The target is an eotaxin-like protein from flatfish (Pleuronectoidei), possibly a single domain of it. The site poses a mixed chemical problem: aliphatic and aromatic side chains on its helices and loops lie among lysines and an arginine. A binder has to cover the greasy parts while accommodating the positive charges beside them. Here the binder is a 116-residue nanobody.

Target sequence: MLCTLLLAPGPVDPNILYVIEMCGGVHAEVVVDCCLSTTDKFFPLIRIESYKLQEAGQGCDISATVFITKTEKTVCIVHPTEENKKTKWVQTHIEYLEKKKKKAEKSS

Starting nanobody: EVKLVESGGGLVQPGGSLRLSCAASGSFSSFYSVGWYRQTPGKQRDLVADIYFHGEIFYGDSVKGRFTISRDNTKNTVYLQMNSLKPEDTAVYYCYGGDTLFRSYWGQGTQVTVSS

Backbone model:
Amino acid sequence: MLCTLLLAPGPVDPNILYVIEMCGGVHAEVVVDCCLSTTDKFFPLIRIESYKLQEAGQGCDISATVFITKTEKTVCIVHPTEENKKTKWVQTHIEYLEKKKKKAEKSS
Amino acid sequence: EVKLVESGGGLVQPGGSLRLSCAASGSFSSFYSVGWYRQTPGKQRDLVADIYFHGEIFYGDSVKGRFTISRDNTKNTVYLQMNSLKPEDTAVYYCYGGDTLFRSYWGQGTQVTVSS
């Protein structure tokens, strides 16, 4: 079975291109400009609407935890690691957002 | 329903100190985070200090080193010790709590005014 890669402009900003793979593996569409750098500076949970993960080698050059604010801005944060306790808050925020997402899906 | 009640605000000279208290009608041990935010007119509420359930404490950059957050679990009270106060610290200070059921609780706010 032949795989097809599609490169399409985004529905909100046509200058943002997406890669969609159409074969036995489904490539989820990511609707965010790539983070070019990250910080480990704490960002309060109350301002965060959602998150996504950016991984190096999957269309972007670096890995980042991308928080999306309630005002539709992006905040580029390091991935949490066990060795860097300064980043524990990142994992804690992700867990909270995942639980909130699952509660909303169950209610619908 | 948990209610949060702030106290300890007031007028203070620059360089002075105040201690804010926030008492909860229920246990803080069920909260994901508890802390303080502040607001000046026309702006959104800014982080002052937060305690997360694992014990991690985070401060806003402008207050780090001057303010100290603490809590007393036996009294269900969180405190904010504010030292070396500046006119820029003038704001309404809100107690905040978020629980593990994704509910947010805000106090009514207490005014802090730093002025000669």

Numbering is sequential along each chain and follows no antibody scheme. All structures and binding effects described here come from computation, not from laboratory measurement. Every edit is to the binder, and each mutant is built on and compared with the baseline, the best design up to that point.

## Thr100→Phe

Binder Thr100, in CDR3, has no steady contact with the target. Were the binder to take on Thr100→Phe, the predicted result would be an improvement in binding.

The phenylalanine makes no steady contact either. However, the backbone of neighbouring Asp99 gains a hydrogen bond to target Tyr96, while binder Gln44 leaves target Arg47. The benefit is probably indirect, through the way CDR3 sits. This mutant becomes the baseline.

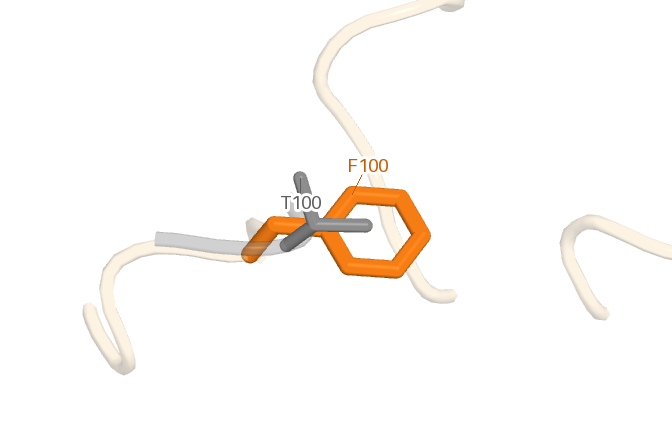
Thr100→Phe, with the old side chain gray and the new one orange; target residues, blue in close-ups, are too distant to be drawn here. Here and below, any dashes link polar atoms that lie close in one sampled model; the text follows the consensus of the predictions, so the two can differ.

## Phe28→Ile, Val34→Met, Ser104→Asp

Binder Phe28 and Val34 in CDR1, and Ser104 in CDR3, all lack steady target contacts. With these three edits in place, the binder is predicted to outperform the baseline.

Ile28 and Met34 stay out of contact, but Asp104 lies against target Ile46 and forms a salt bridge with target Lys70. That charge pairing is a plausible source of the gain, though no mutant isolates it. All three edits carry forward.

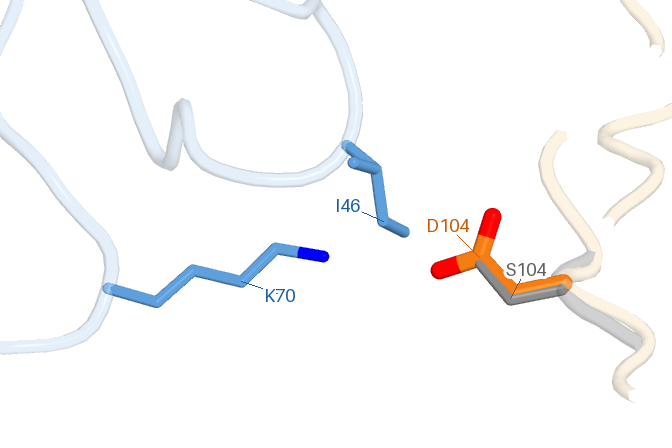
Ser104→Asp beside target Ile46 and Lys70.

## Asp50→Glu, Glu56→Asp, Tyr96→Asn

In CDR2, binder Asp50 grazes target Phe42 and Pro44, and Glu56 has no steady partner in this baseline. Binder Tyr96, in CDR3, rests on target Ile46. This mutant is expected to bind about as well as the baseline.

Glu50 brushes the same residues plus target Leu45, Asp56 remains free, and Asn96 only skims Ile46. The acid swaps preserve charge, and the ring at 96 seems dispensable, at least in this combination. The baseline is unchanged.

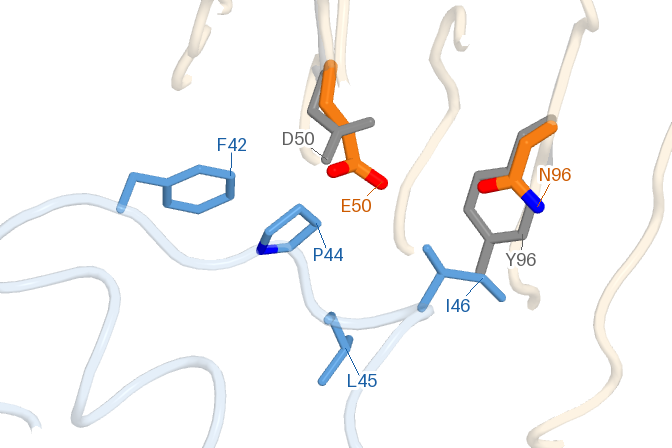
Asp50→Glu and Tyr96→Asn with target Phe42, Pro44, Leu45 and Ile46.

## Asp50→Tyr, Tyr96→Trp, Phe102→Leu

Binder Asp50 lightly touches target Phe42 and Pro44, and binder Tyr96 covers target Ile46. Phe102, in CDR3, lies against the target's helical Tyr96, Lys99, Lys100 and Lys103. Together, these edits greatly weaken predicted affinity.

No reliable pose emerges. The larger rings may crowd the interface, or leucine may cover the target's tyrosine and lysine stems less well than phenylalanine. The effects cannot be separated, and none of the edits is kept.

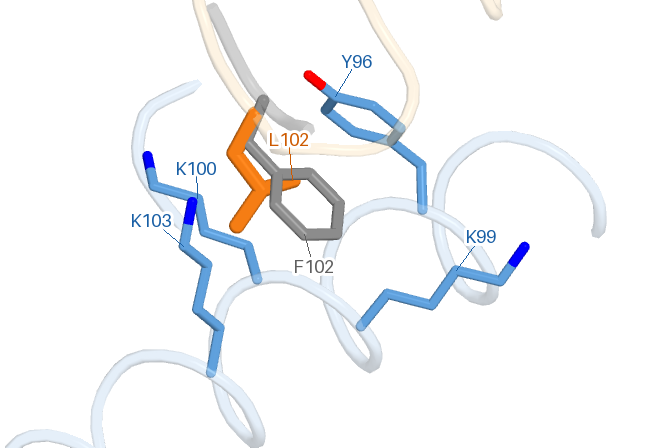
Phe102→Leu with target Tyr96, Lys99, Lys100 and Lys103.

## Asp99→Ile

Binder Asp99, in CDR3, hydrogen-bonds through its backbone to target Tyr96. It would seem that Asp99→Ile leaves predicted affinity far lower.

The complex cannot be modelled with confidence. Isoleucine has the same backbone groups, so that bond alone does not explain the loss. Aspartate may support the loop's shape or suit the nearby positive charge. It stays.

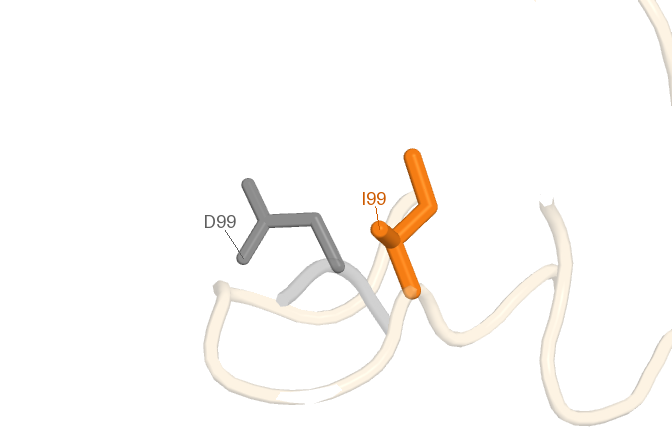
Asp99→Ile, with no target residue near enough to draw.

## Phe58→Ile, Tyr96→Val, Phe102→Lys

Binder Phe58, in CDR2, contacts target Phe42 and Trp89. Binder Tyr96 meets target Ile46, and Phe102 sits on the target's Tyr96 and helical lysines. Were the binder to take on all three edits, the computed result would be a large loss of binding.

The binder finds no dependable placement. Three rings disappear at once, and Lys102 would bring positive charge to a lysine-rich patch. Either change could contribute, and the mutant is dropped.

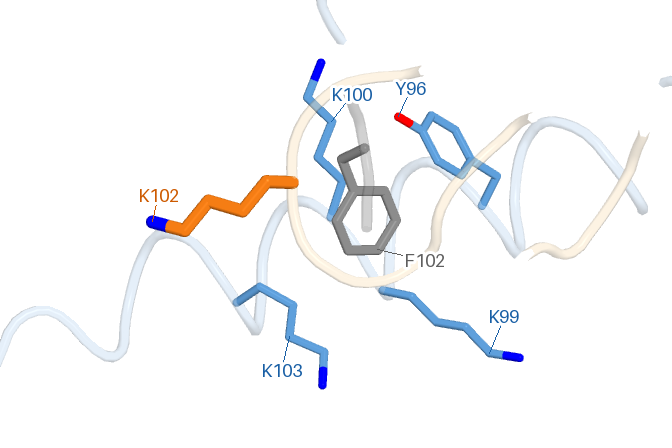
Phe102→Lys with target Tyr96, Lys99, Lys100 and Lys103.

## Tyr96→Glu

Binder Tyr96 lies on target Ile46. With Tyr96→Glu in place, the binder is predicted to fall far short of the baseline.

Glutamate still reaches Ile46, so the contact survives with different chemistry. Since neutral asparagine was tolerated in an earlier combination, the likely problem is the cost of burying a charge against a hydrocarbon side chain. Tyrosine is retained.

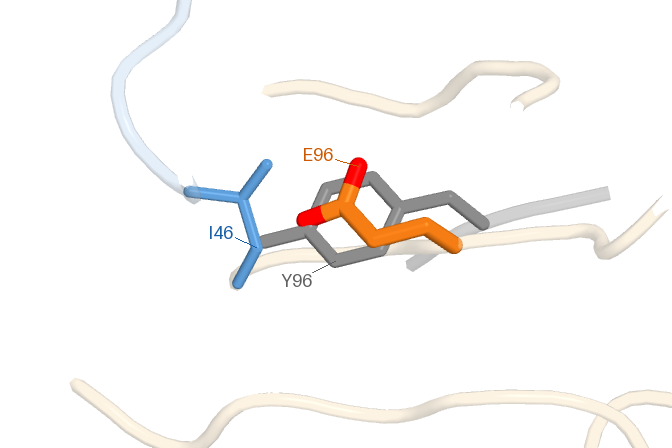
Tyr96→Glu next to target Ile46.

## Tyr32→Met, Asp99→Lys, Phe102→Leu

Binder Tyr32, in CDR1, contacts target Leu45 and Tyr96 and hydrogen-bonds to the backbone of target Thr92. Asp99 makes its backbone bond to target Tyr96, and Phe102 covers that tyrosine and the adjacent lysines. This mutant is predicted to be a much weaker binder.

There is no trustworthy pose to inspect. All three edits alter residues that meet target Tyr96, removing two rings and reversing a charge, so the blame cannot be assigned to any one. The baseline stands.

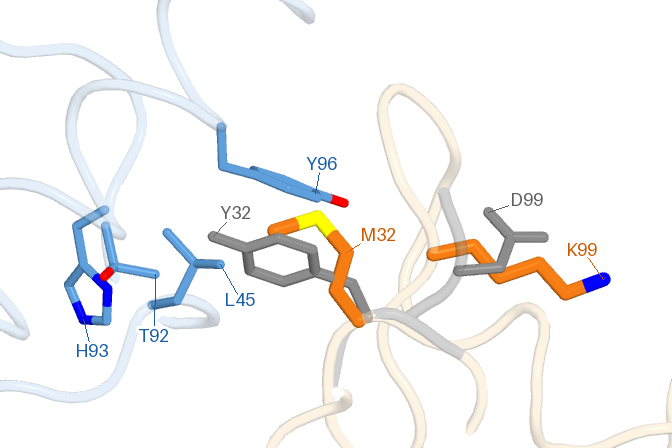
Tyr32→Met and Asp99→Lys, laid onto the earlier design's pose, with target Leu45, Thr92, His93 and Tyr96.

## Tyr52→Leu

Binder Tyr52, in CDR2, touches target Phe42 and His93. Tyr52→Leu greatly improves predicted affinity.

Leucine keeps the His93 contact and gives up Phe42. Meanwhile, binder Tyr32 now packs against target His93 and hydrogen-bonds to both its side chain and its backbone. The smaller residue probably makes room for Tyr32 to settle against the helix, so trimming one side chain can improve a neighbour's fit. This mutant is the new baseline.

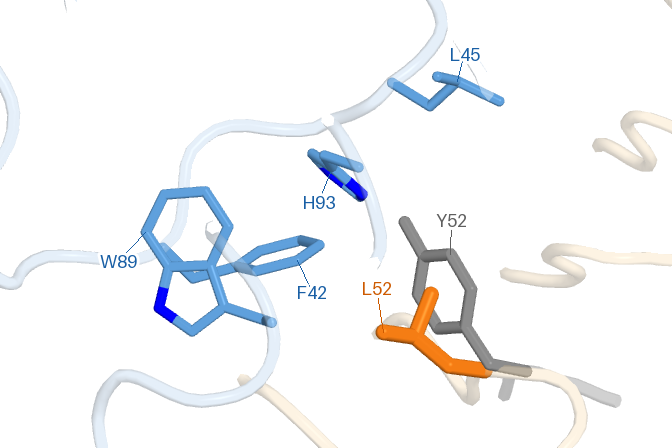
Tyr52→Leu among target Phe42, Leu45, Trp89 and His93.

## Asp99→Tyr

Binder Asp99 still meets target Tyr96 through a backbone hydrogen bond. Asp99→Tyr appears to leave computed affinity much lower.

That bond persists, but binder Tyr32 loses its hydrogen bond to the backbone of target Thr92. The side chain at 99 therefore seems to influence how the surrounding loops sit, even without a steady target contact of its own. The edit is discarded.

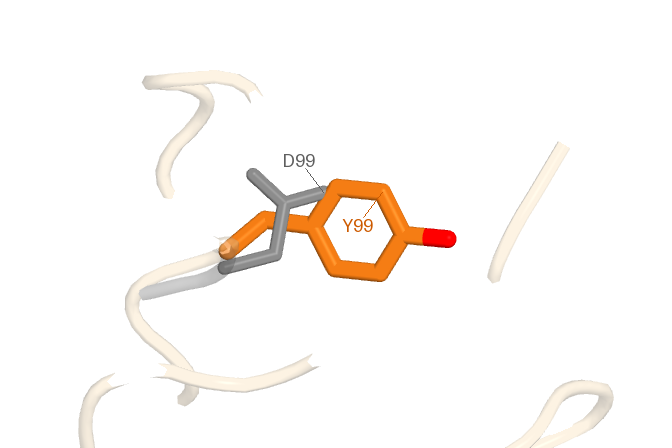
Asp99→Tyr, with no target residue within drawing range.

## Asp99→Gly

This edit removes the side chain of binder Asp99, whose backbone bonds to target Tyr96. Were the binder to adopt it, a loss of binding would be expected.

Glycine only grazes target Tyr96, and the bond from binder Tyr32 to target Thr92 again disappears. The penalty is milder than with isoleucine or tyrosine, suggesting that aspartate contributes something useful and that bulky replacements add a further cost. Asp99 remains.

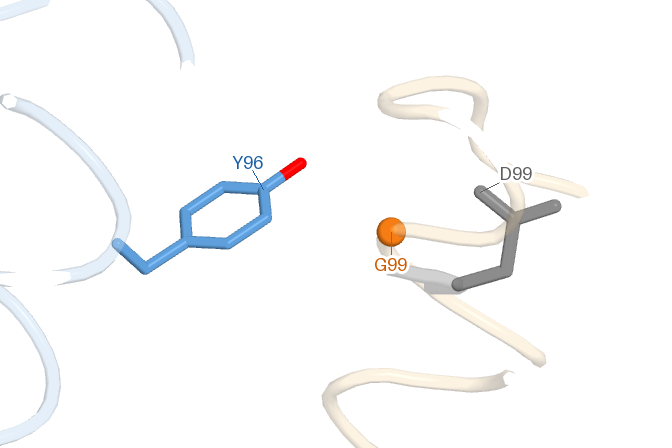
Asp99→Gly near target Tyr96.

## Phe58→Val

Binder Phe58 spans target Phe42 and Trp89. With Phe58→Val in place, the modelled binder underperforms the baseline by a wide margin.

Valine reaches only Phe42, and the interface shifts. Binder Leu52 and His54 gain contact with target Thr92, and His54 hydrogen-bonds to target Glu95. But binder Asp50 leaves target Phe42, and Asp104 loses both target Ile46 and the Lys70 salt bridge. A ring that bridges the target's aromatics probably holds the whole binder in register. Phe58 is kept.

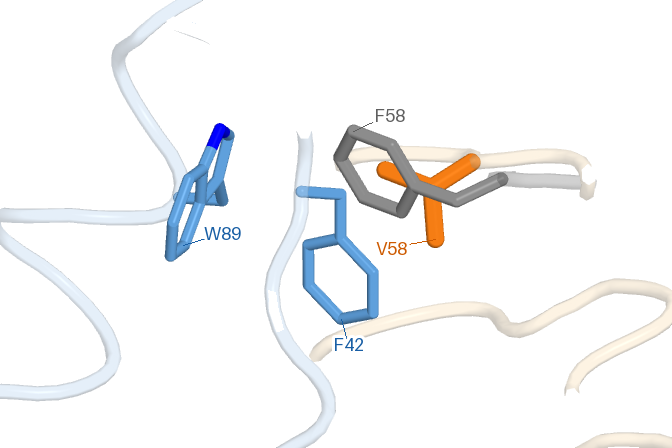
Phe58→Val with target Phe42 and Trp89.

## Ser33→Trp

Binder Ser33, in CDR1, just brushes target Leu45. As a variant of the baseline, Ser33→Trp is a far weaker binder in the prediction.

Tryptophan packs against target Leu45 and Ile46, while binder Asp104 loses its contact with Ile46. The added hydrophobic contact looks attractive, but the bulky ring probably crowds an area that is already occupied. Serine stays.

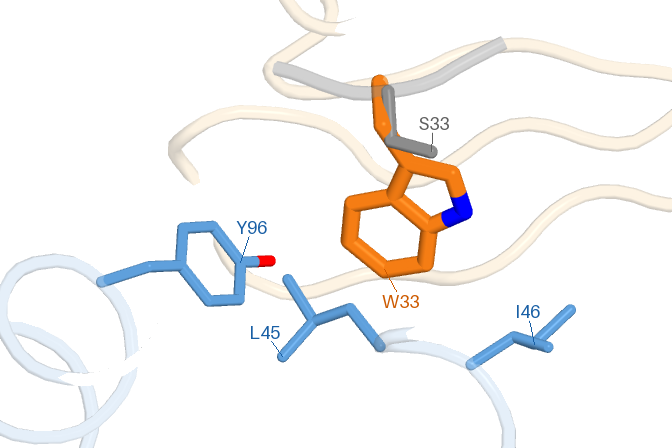
Ser33→Trp with target Leu45, Ile46 and Tyr96.

## Tyr32→Arg

Binder Tyr32 now contacts target Leu45, Thr92, His93 and Tyr96, with hydrogen bonds to the Thr92 and His93 backbone and the His93 side chain. Tyr32→Arg sharply weakens predicted affinity.

No convincing pose results. Arginine can donate hydrogen bonds, but a flexible cation is probably a poor substitute for a ring in this partly hydrophobic niche on a positively charged target. The edit is not adopted.

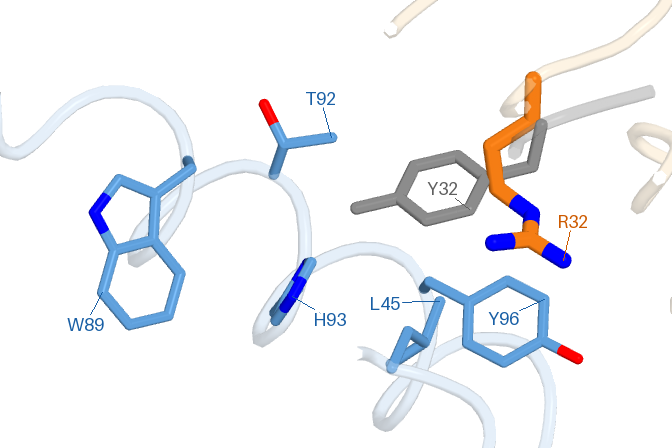
Tyr32→Arg with target Leu45, Trp89, Thr92, His93 and Tyr96.

## Asp50→Trp, His54→Gln, Phe58→Val

All three positions are in the binder's CDR2. Asp50 rests on target Phe42, His54 skims target Lys88 and Thr92, and Phe58 contacts target Phe42 and Trp89. These edits seem to leave expected affinity far lower.

The binding pose becomes uncertain. Phe58→Val was already very costly alone and could account for the result. The other edits do not rescue it, and their own effects remain unknown. The baseline holds.

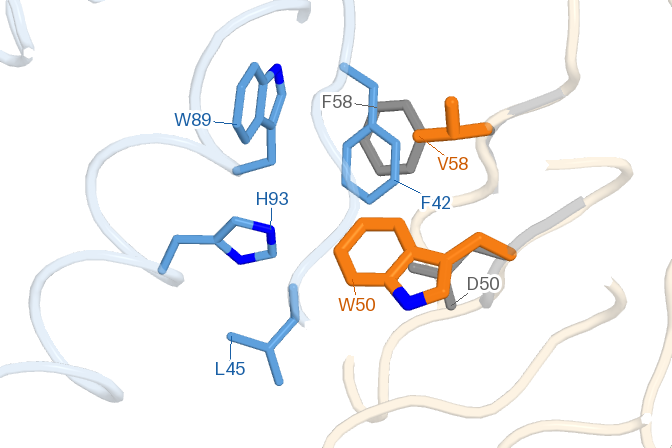
Asp50→Trp and Phe58→Val, laid onto the earlier design's pose, with target Phe42, Leu45, Trp89 and His93.

## Leu52→Pro

Binder Leu52 lies against target His93. Were the binder to take on Leu52→Pro, the prediction would be a severe loss of binding.

The model gives no reliable complex. Although shrinking tyrosine to leucine helped, proline also restricts the backbone and removes its amide hydrogen, which may distort CDR2. Leucine is retained.

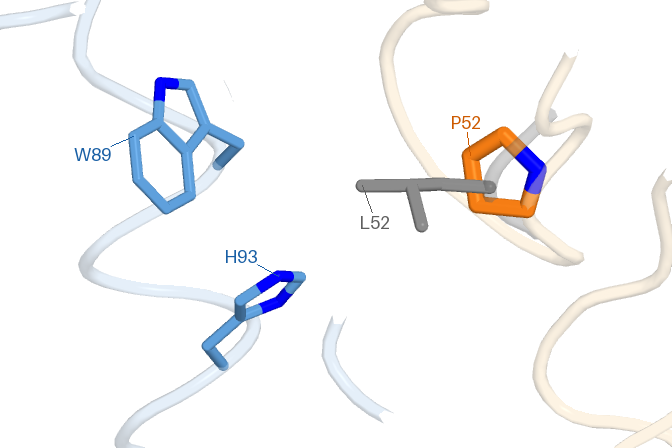
Leu52→Pro near target Trp89 and His93.

## Tyr32→Ile

Binder Tyr32 packs among target Leu45, Thr92, His93 and Tyr96 and hydrogen-bonds to Thr92 and His93. With Tyr32→Ile in place, the binder is expected to underperform the baseline.

Isoleucine keeps Leu45, Thr92 and Tyr96 but loses His93 and the tyrosine's hydrogen bonds. Binder His54 gains a bond to target Thr92. The loss is smaller than with arginine, suggesting that hydrophobic packing does part of the job and tyrosine's reach and hydroxyl do the rest. Tyr32 stays.

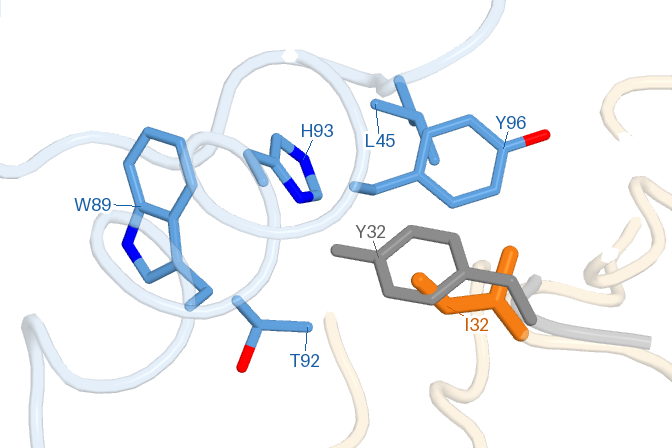
Tyr32→Ile with target Leu45, Trp89, Thr92, His93 and Tyr96.

## What the predictions favor

The best design overall carries Phe28→Ile, Val34→Met, Tyr52→Leu, Thr100→Phe and Ser104→Asp. Its modelled interface is confident, and it is predicted to bind far better than the starting nanobody.

Final sequence: EVKLVESGGGLVQPGGSLRLSCAASGSISSFYSMGWYRQTPGKQRDLVADILFHGEIFYGDSVKGRFTISRDNTKNTVYLQMNSLKPEDTAVYYCYGGDFLFRDYWGQGTQVTVSS

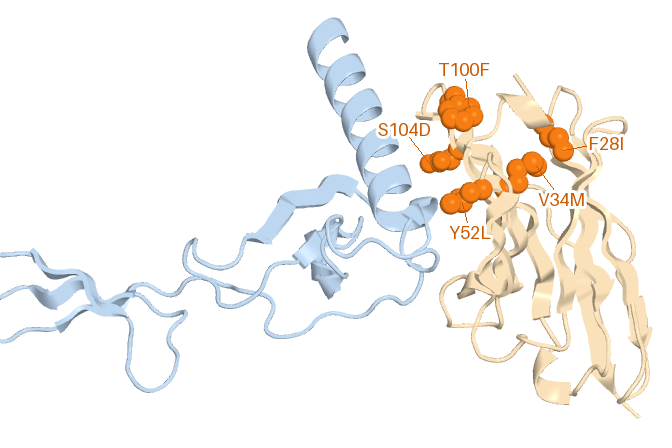
The final complex, with the target pale blue, the binder pale orange and side chains that differ from the start as orange spheres.

Along the target's helix, the predictions favor a tyrosine at binder position 32, packing and hydrogen-bonding at target Thr92 and His93, with a moderate-sized leucine beside it at 52. They favor a ring at binder position 58 to span target Phe42 and Trp89. Binder Phe102 covers target Tyr96 and the helical lysines; every mutant lacking it fares badly, though it was never changed alone.

Target Ile46 is covered by binder Tyr37, Tyr96 and Trp106, and position 96 appears to need an uncharged side chain. Binder acids Asp46, Asp61 and Asp104 pair with target Arg47, Lys41 and Lys70, respectively, although none was tested in isolation. Asp99 and Phe100 are preferred in CDR3, apparently for indirect reasons.

On the binder, the predictions argue against bulk at 33, arginine or isoleucine at 32, proline at 52, valine at 58, glutamate at 96 and every replacement tried for Asp99.